A nanobody against Sm D2 from Schizosaccharomyces pombe

The target, small nuclear ribonucleoprotein Sm D2: MADLVDKPRSELSEIELARLEEYEFSAGPLSVLQQAVKNHDQVLINCRNNKKLLARVKAFDRHSNMVLENVKEMWTEKKRTASGKKGKAINKDRFISKMFLRGDGVVLVVRIPSA

The starting binder, a nanobody of 126 residues: QVQLVESGGGLVQPGGSLRLSCAASGFAFSSPSIKNMGWFRQAPGQGLEAVAAIIPLLDFNYYADSVKGRFTISRDNSKNTLYLQMNSLRAEDTAVYYCAASTNGGTLSPSAFKYWGQGTLVTVSS

The predicted pose of the binder on its target:
């Protein structure tokens, strides 16, 4: 198992790749972020404030504090109708070129490998 | 015995539409153990690319930049079926499309997906 981590991914079979990913996911608490930085992958981050971030990770620490680049921050809002009731949900986003994210605000991180 | 069976592939002209379906047996897409589900594609000479995924824990549907606004992923839990609606198809969408499901929630890497269909060919050509 550990010997697979030293090989280039292009040299691994699909079965070996699956074992390697399972090992890396289970071997350390921050392996998702480590792989994202190493491979220049995007991550999708769910935050405690119900916003989602799609971004590249420039740097991180063991507390999941992160420096993020090219961030698409996404959330939903509900409009109020003329009667004051909540209307349809509207998806909103904004671009942030660089930001710091405190690790205590992170709920879940999903790595999205580059094509 | 787990099985994913794709259908709906074929030949279509540019600008056309196709709807892919993926019926699952041996597990439920609604199971808490299924962390991600989605569609991958592989064009000739290329690696596998995540096209679209449902990530239930995030209440979020992921789409590759190349397909945003054109493709829609959905599921019908009562039929245990995953769908990919593909509109405004382009020649570069030509690929074998695979349905897949993952019990590993940390990545959309193909290597993290445990269950795979056999693939369905989509050809976009004049």
């Amino acid at each position: 198992m550990a010997d697979l981590v030293d090989k280039p991914r292009s040299e691994l079979s699909e079965i070996e790749l699956a074992r390697l990913e399972e090992y890396e996911f289970s071997a350390g608490p921050l392996s998702v972020l480590q792989q994202a930085v190493k491979n220049h992958d995007q991550v999708l981050i769910n935050c405690r404030n119900n916003k989602k971030l799609l971004a590249r990770v420039k740097a991180f620490d063991r507390h999941s504090n992160m420096v993020l680049e090219n961030v698409k921050e996404m959330w939903t809002e509900k409009k109020r109708t003329a009667s004051g009731k909540k209307g349809k949900a509207i998806n909103k986003d904004r671009f942030i070129s660089k930001m710091f994210l405190r690790g205590d605000g992170v709920v879940l991180v999903v790595r999205i490998p580059s094509a | 015995q787990v099985q994913l069976v794709e259908s709906g592939g074929g030949l279509v002209q540019p600008g056309g539409s196709l709807r892919l379906s993926c019926a699952a047996s041996g597990f439920a897409f609604s199971s808490p153990s299924i962390k991600n589900m989605g569609w991958f594609r592989q064009a000739p000479g290329q690696g596998l690319e995540a096209v679209a995924a449902i990530i239930p824990l995030l209440d979020f549907n992921y789409y590759a930049d190349s397909v945003k606004g054109r493709f829609t992923i959905s599921r019908d839990n009562s039929k245990n079926t995953l769908y990919l609606q593909m509109n405004s198809l382009r020649a570069e969408d030509t690929a074998v499309y695979y349905c897949a499901a993952s019990t590993n929630g940390g990545t959309l890497s193909p290597s993290a997906f445990k269950y795979w269909g056999q693939g369905t060919l989509v050809t976009v050509s004049s």

The site lies mainly on the target's strands, where L44, M74, L108, V110 and I112 offer nonpolar surface beside N46 and K52. The binder's CDR2 rests on these side chains, while its CDR3 hydrogen-bonds to the backbone of target R111. Numbering runs sequentially along each chain rather than by an antibody scheme, and both chains have an L108.

All structures and binding outcomes here come from computation, not from experiment. Each mutant is made from, and compared with, the best design so far, called the incumbent.

The mutant L58->H is probably a worse binder than the starting design. In CDR2, the leucine lies against target L44, N46 and L108, and its backbone hydrogen-bonds to target K52. With histidine, no reliable binding pose emerges, perhaps because a polar ring is a poor match for this largely nonpolar patch.

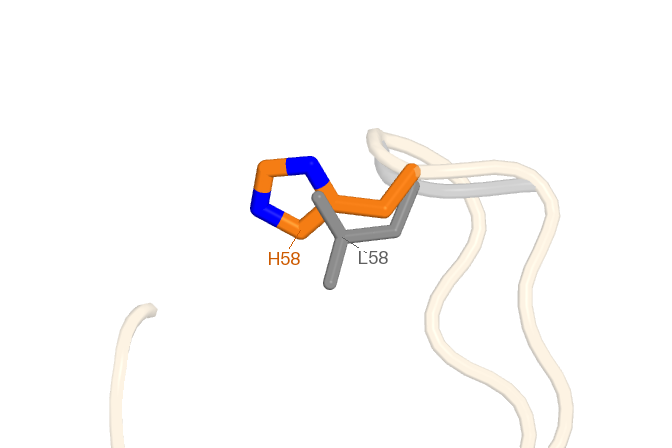
L58->H, with the old binder laid onto the new pose, the old side chain gray and the new one orange; target residues, blue in other close-ups, are too distant to be drawn. Throughout, dashed lines are the polar contacts of just the one model drawn; only those that persist from model to model count as bonds in the text.

For binding to the target, G106->E is predicted to be neutral. This CDR3 position keeps its backbone hydrogen bond to target R111, and the new side chain reaches V32 on a target helix. Binder I55 also meets target V110, and binder T107 gains a hydrogen bond to R111. The cost of placing a carboxylate beside valine may offset these additions. The starting design remains the incumbent.

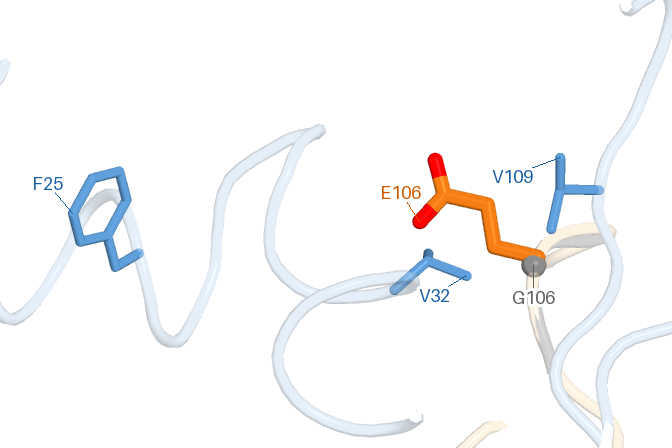
G106->E, with target F25, V32 and V109.

The thing to know about L58->M/G106->Y is that it greatly strengthens the predicted interaction. Methionine keeps the contacts of leucine and adds target I45 and V110, plausibly because its longer, unbranched chain can follow the strand surface. Tyrosine preserves the backbone bond to target R111 and covers target G28, P29 and V32. Both enlarge the packed surface, and neither can be credited alone. This double mutant becomes the incumbent.

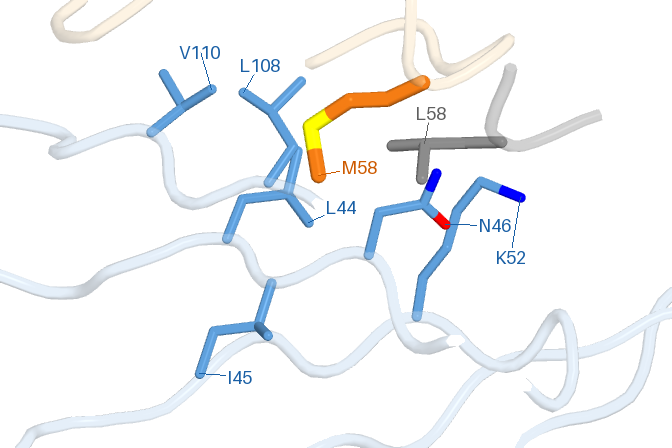
L58->M, with target L44, I45, N46, K52, L108 and V110.

Modeling suggests that with T103->R the binder retains about the same affinity. The CDR3 threonine has no persistent partner, and arginine only grazes target F25. Binder N104 gains contact with F25 while binder Y106 loses target P29, which looks like an even exchange at the rim. The substitution is not kept.

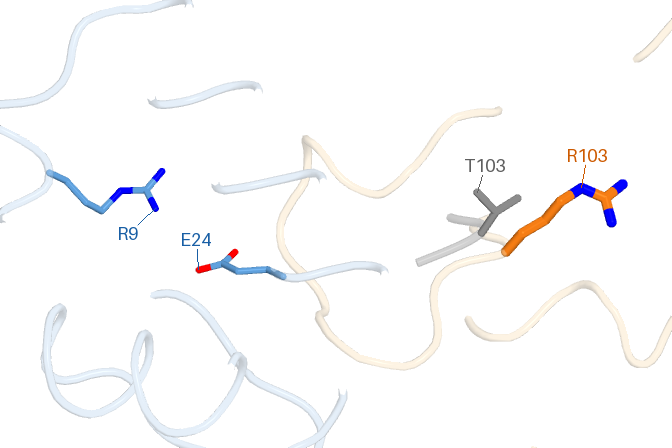
T103->R, with target R9 and E24.

I55->L/S109->A in the binder leaves predicted binding much as it is. In CDR2, leucine meets target V110 just as isoleucine does. In CDR3, alanine settles against target P113, where serine only brushes that proline and target R111. Binder Y106 gains target L108, but binder M58 loses its backbone bond to target K52. These small shifts appear to balance, and the incumbent stands.

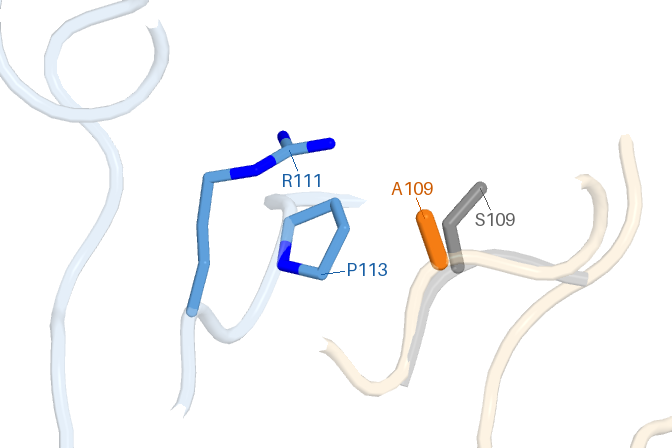
S109->A, with target R111 and P113.

The mutant M58->E is probably a far worse binder. Methionine spans the patch around target L44, L108 and V110, whereas the glutamate mutant cannot be placed on the target with confidence. The two side chains are similar in length, so the likely difficulty is charge: a carboxylate would have to shed water to lie among these hydrocarbon groups.

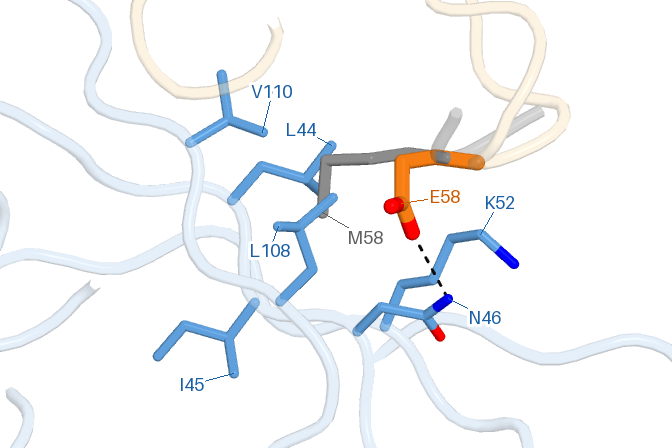
M58->E, with target L44, I45, N46, K52, L108 and V110.

For binding to the target, G105->L is predicted to be detrimental. The CDR3 glycine makes only glancing contact with target V109 and V110, while leucine rests on target L108. The binder's own L108 gains target I112, and its S111 gains target E21 and F25. The added contacts do not explain the loss, though a less favorable loop shape is possible.

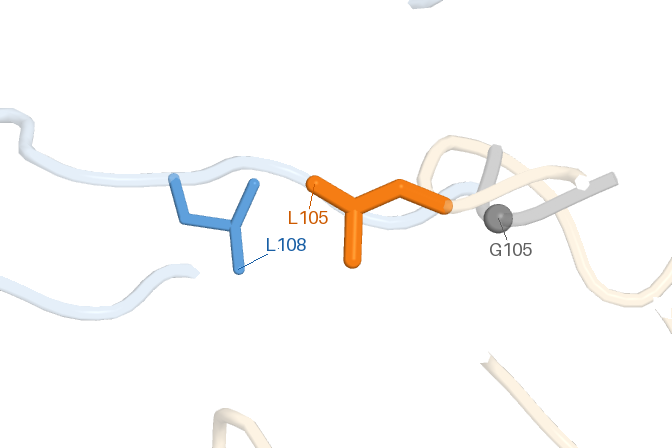
G105->L, with target L108.

The main point about Y106->L/L108->W is that it greatly weakens the modeled interaction. In the incumbent, both CDR3 residues pair their backbones with that of target R111, and binder L108 also lies against target V110. The mutant has no dependable pose. A bulky indole might disturb the pairing, or the tyrosine's packing might be missed; this mutant alone cannot distinguish the two.

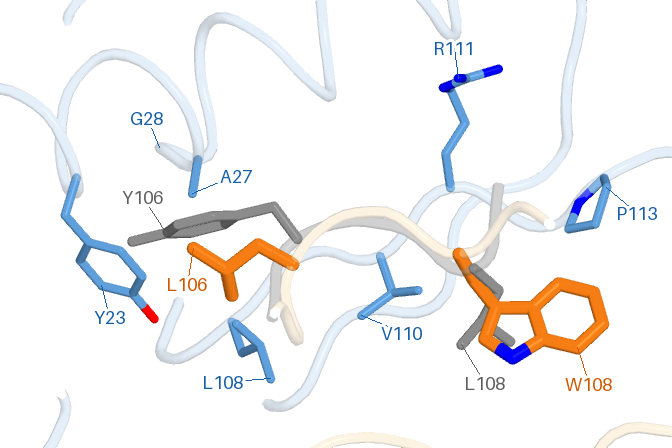
Y106->L/L108->W, with target Y23, A27, G28, L108, V110, R111 and P113.

Modeling suggests that with M58->D/T107->E the binder loses much of its affinity. Acidic groups replace both the well-packed CDR2 methionine and the CDR3 threonine that hydrogen-bonds to the backbone of target R111, and no convincing complex forms. The aspartate may share the difficulty of glutamate at position 58, but its effect is not separated from that of T107->E.

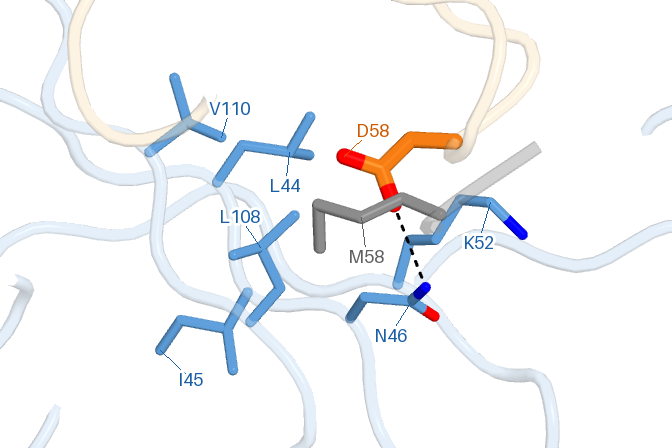
M58->D, with target L44, I45, N46, K52, L108 and V110.

Y106->L on its own leaves predicted binding about the same. Leucine keeps target V32 and the backbone bond to target R111, giving up target G28 and P29. Binder L108 gains target I112 as binder M58 loses target V110. The aromatic ring thus seems dispensable, which points to tryptophan as the damaging member of Y106->L/L108->W, at least in that combination. The incumbent keeps its tyrosine.

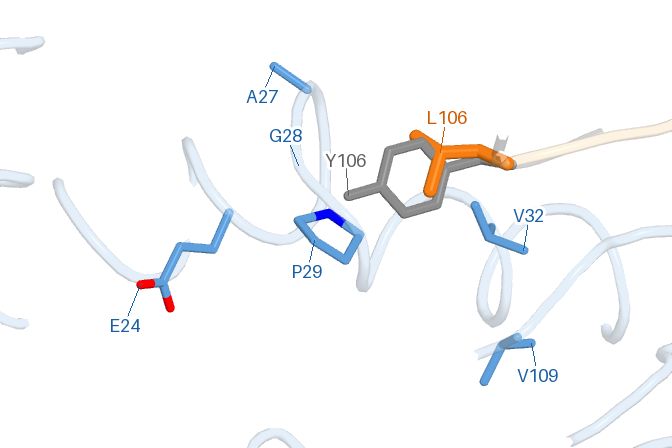
Y106->L, with target E24, A27, G28, P29, V32 and V109.

The mutant K114->M is probably a worse binder. Neither residue at this CDR3 position touches the target consistently, and the only contact lost is between binder Y106 and target P29. That hardly accounts for the result. Removing the positive charge may act indirectly, through loop shape or longer-range electrostatics.

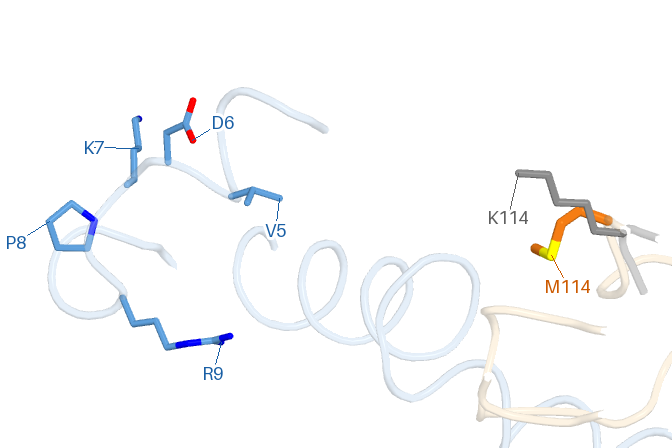
K114->M, with target V5, D6, K7, P8 and R9.

For binding to the target, F60->V is computed to be detrimental. The CDR2 phenylalanine lies across target L44, K52 and M74, and the shorter valine no longer reaches K52. Binder M58 also loses its backbone bond to that lysine. Binder L57 gains a backbone bond to target N46, and the like charges of binder K68 and target K72 separate, but these changes apparently cannot replace the ring's broad cover.

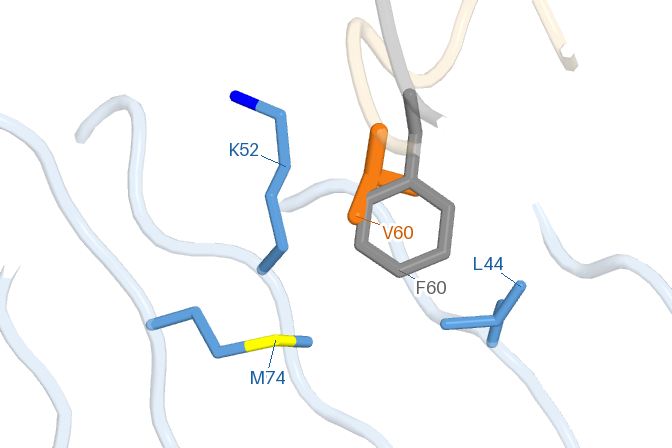
F60->V, with target L44, K52 and M74.

The thing to know about S109->Q is that it leaves the predicted interaction essentially unchanged. Glutamine lies along target R111 and P113, which serine only skims, and binder L108 gains target I112 and P113. Extra contact where the target strand runs into a loop seems to be worth little, and serine stays.

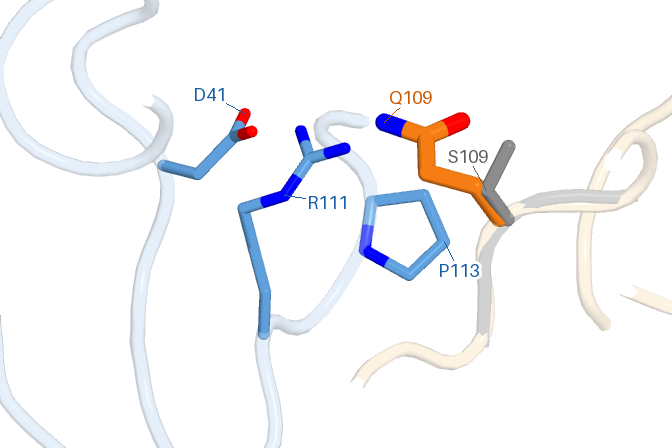
S109->Q, with target D41, R111 and P113.

Modeling suggests that with I55->L alone the binder gains slightly in affinity. Both isomers touch target V110, so the contacts offer no clear explanation. Moving the branch point away from the backbone may ease the fit, though the benefit is small enough to go unseen alongside S109->A. This mutant becomes the incumbent, carrying L55, M58 and Y106.

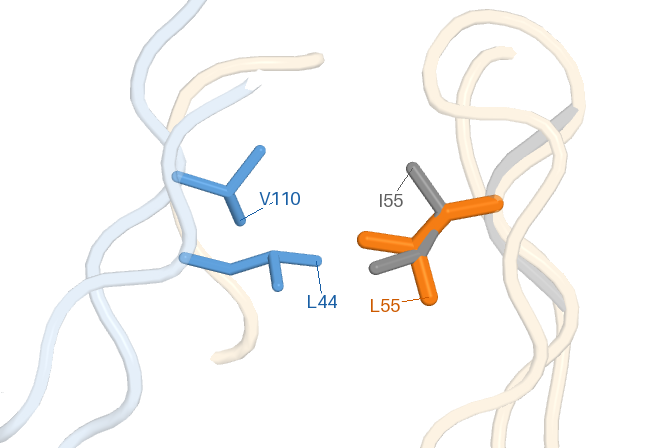
I55->L, with target L44 and V110.

M58->F in the binder weakens predicted binding. Phenylalanine keeps all of methionine's partners, adds target V109 and restores the backbone bond to target K52. Binder L57 and L108 gain contacts too, but binder L55 loses target V110. A rigid ring may crowd its neighbor where a flexible chain adapts, which suggests that shape matters here as well as nonpolar character.

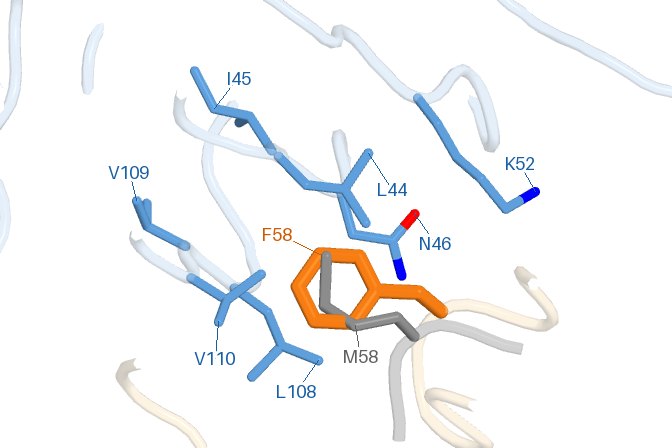
M58->F, with target L44, I45, N46, K52, L108, V109 and V110.

The mutant M58->L/Y106->G, which returns both positions to their starting residues, is probably a worse binder. Leucine no longer reaches target I45, and glycine gives up target V32 while keeping the backbone bond to target R111. A regained backbone bond to target K52, and contact between binder L57 and target L108, do not compensate. Reduced side-chain packing is the likely cause, though it cannot be assigned to either position.

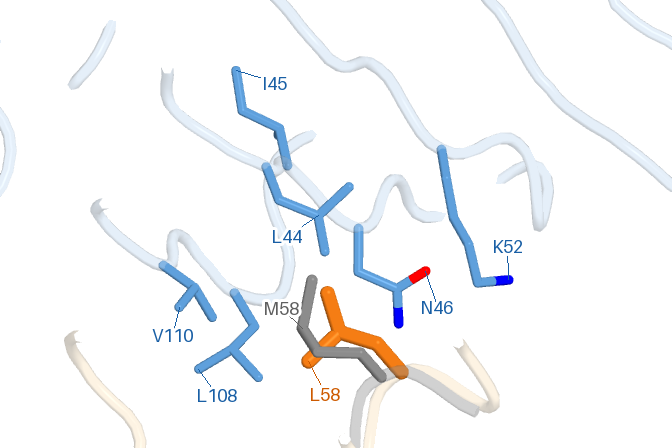
M58->L, with target L44, I45, N46, K52, L108 and V110.

For binding to the target, T107->E/L108->N is predicted to be severely detrimental. Both original CDR3 residues hydrogen-bond to the backbone of target R111, and the mutant's placement is too uncertain to assign contacts. Glutamate lacks the threonine hydroxyl, and asparagine replaces a hydrocarbon with a polar amide. Either change, or both, could unsettle this paired segment.

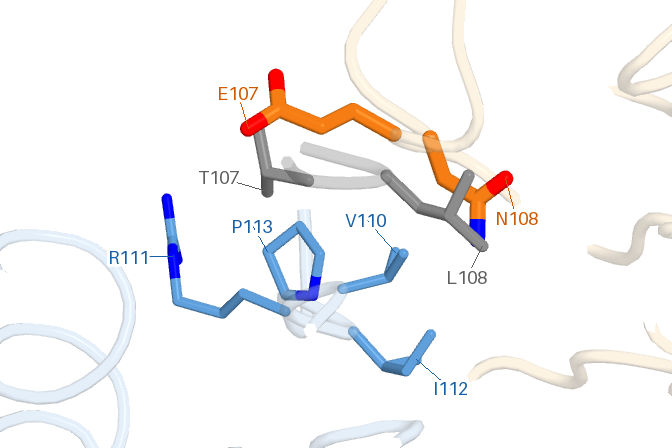
T107->E/L108->N, with target V110, R111, I112 and P113.

The main point about S109->M is that the modeled interaction stays about as strong. Like glutamine, methionine makes fuller contact with target R111 and P113 than serine does. Binder P110 also meets P113, but binder T107 loses its bond to the R111 backbone. The position again appears permissive, and the incumbent is retained.

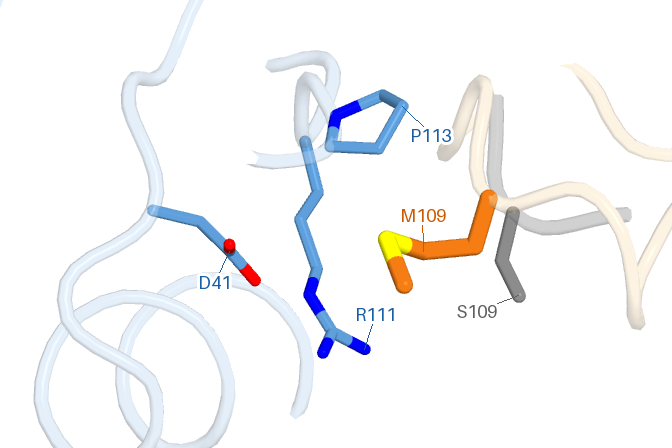
S109->M, with target D41, R111 and P113.

Modeling suggests that with G105->P the binder gains affinity. Glycine skims target V109 and V110, proline just as lightly skims target L108 and V110, and binder L57 gains contact with target L108. Direct packing explains little. Proline restricts the backbone as neither glycine nor leucine does, and may hold CDR3 in a shape suited to pairing with target R111. The substitution is kept.

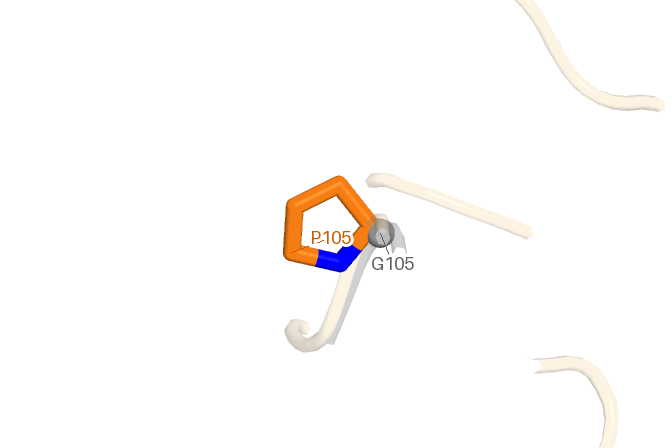
G105->P, with no target residue near enough to be drawn.

The best design of the series is therefore I55->L/L58->M/G105->P/G106->Y. It is predicted to bind far better than the starting design, with moderate confidence in the modeled interface.

Its sequence: QVQLVESGGGLVQPGGSLRLSCAASGFAFSSPSIKNMGWFRQAPGQGLEAVAAILPLMDFNYYADSVKGRFTISRDNSKNTLYLQMNSLRAEDTAVYYCAASTNPYTLSPSAFKYWGQGTLVTVSS

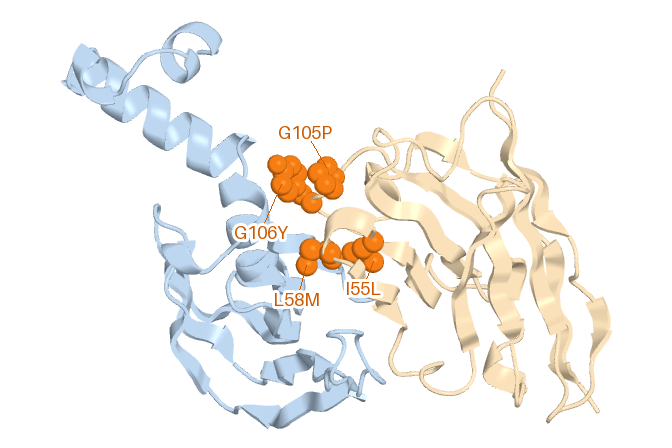
The whole final complex, with the target pale blue, the binder pale orange and the side chains that differ from the start as orange spheres.

The predictions favor a binder that combines nonpolar cover from CDR2 with backbone pairing from CDR3. In CDR2, the preferred arrangement has a flexible methionine at 58 over target L44, I45, N46, L108 and V110, a phenylalanine at 60 across target L44, K52 and M74, and, by a small margin, leucine at 55 against target V110. In CDR3, positions 106 to 108 hold the backbone of target R111. The favored segment has proline at 105, tyrosine or leucine at 106 against target V32, then threonine and leucine. Binder positions 103 and 109 accept the replacements tried without clear gain.

The same predictions argue against an acid at binder position 58 above all, and also against histidine or phenylalanine there, valine at 60, leucine at 105 and methionine in place of K114. Tryptophan or asparagine at binder 108 and glutamate at 107 are suspect as well, although they appear only in double mutants. On this target, a well-fitted nonpolar surface and undisturbed backbone pairing seem to matter more than additional contacts.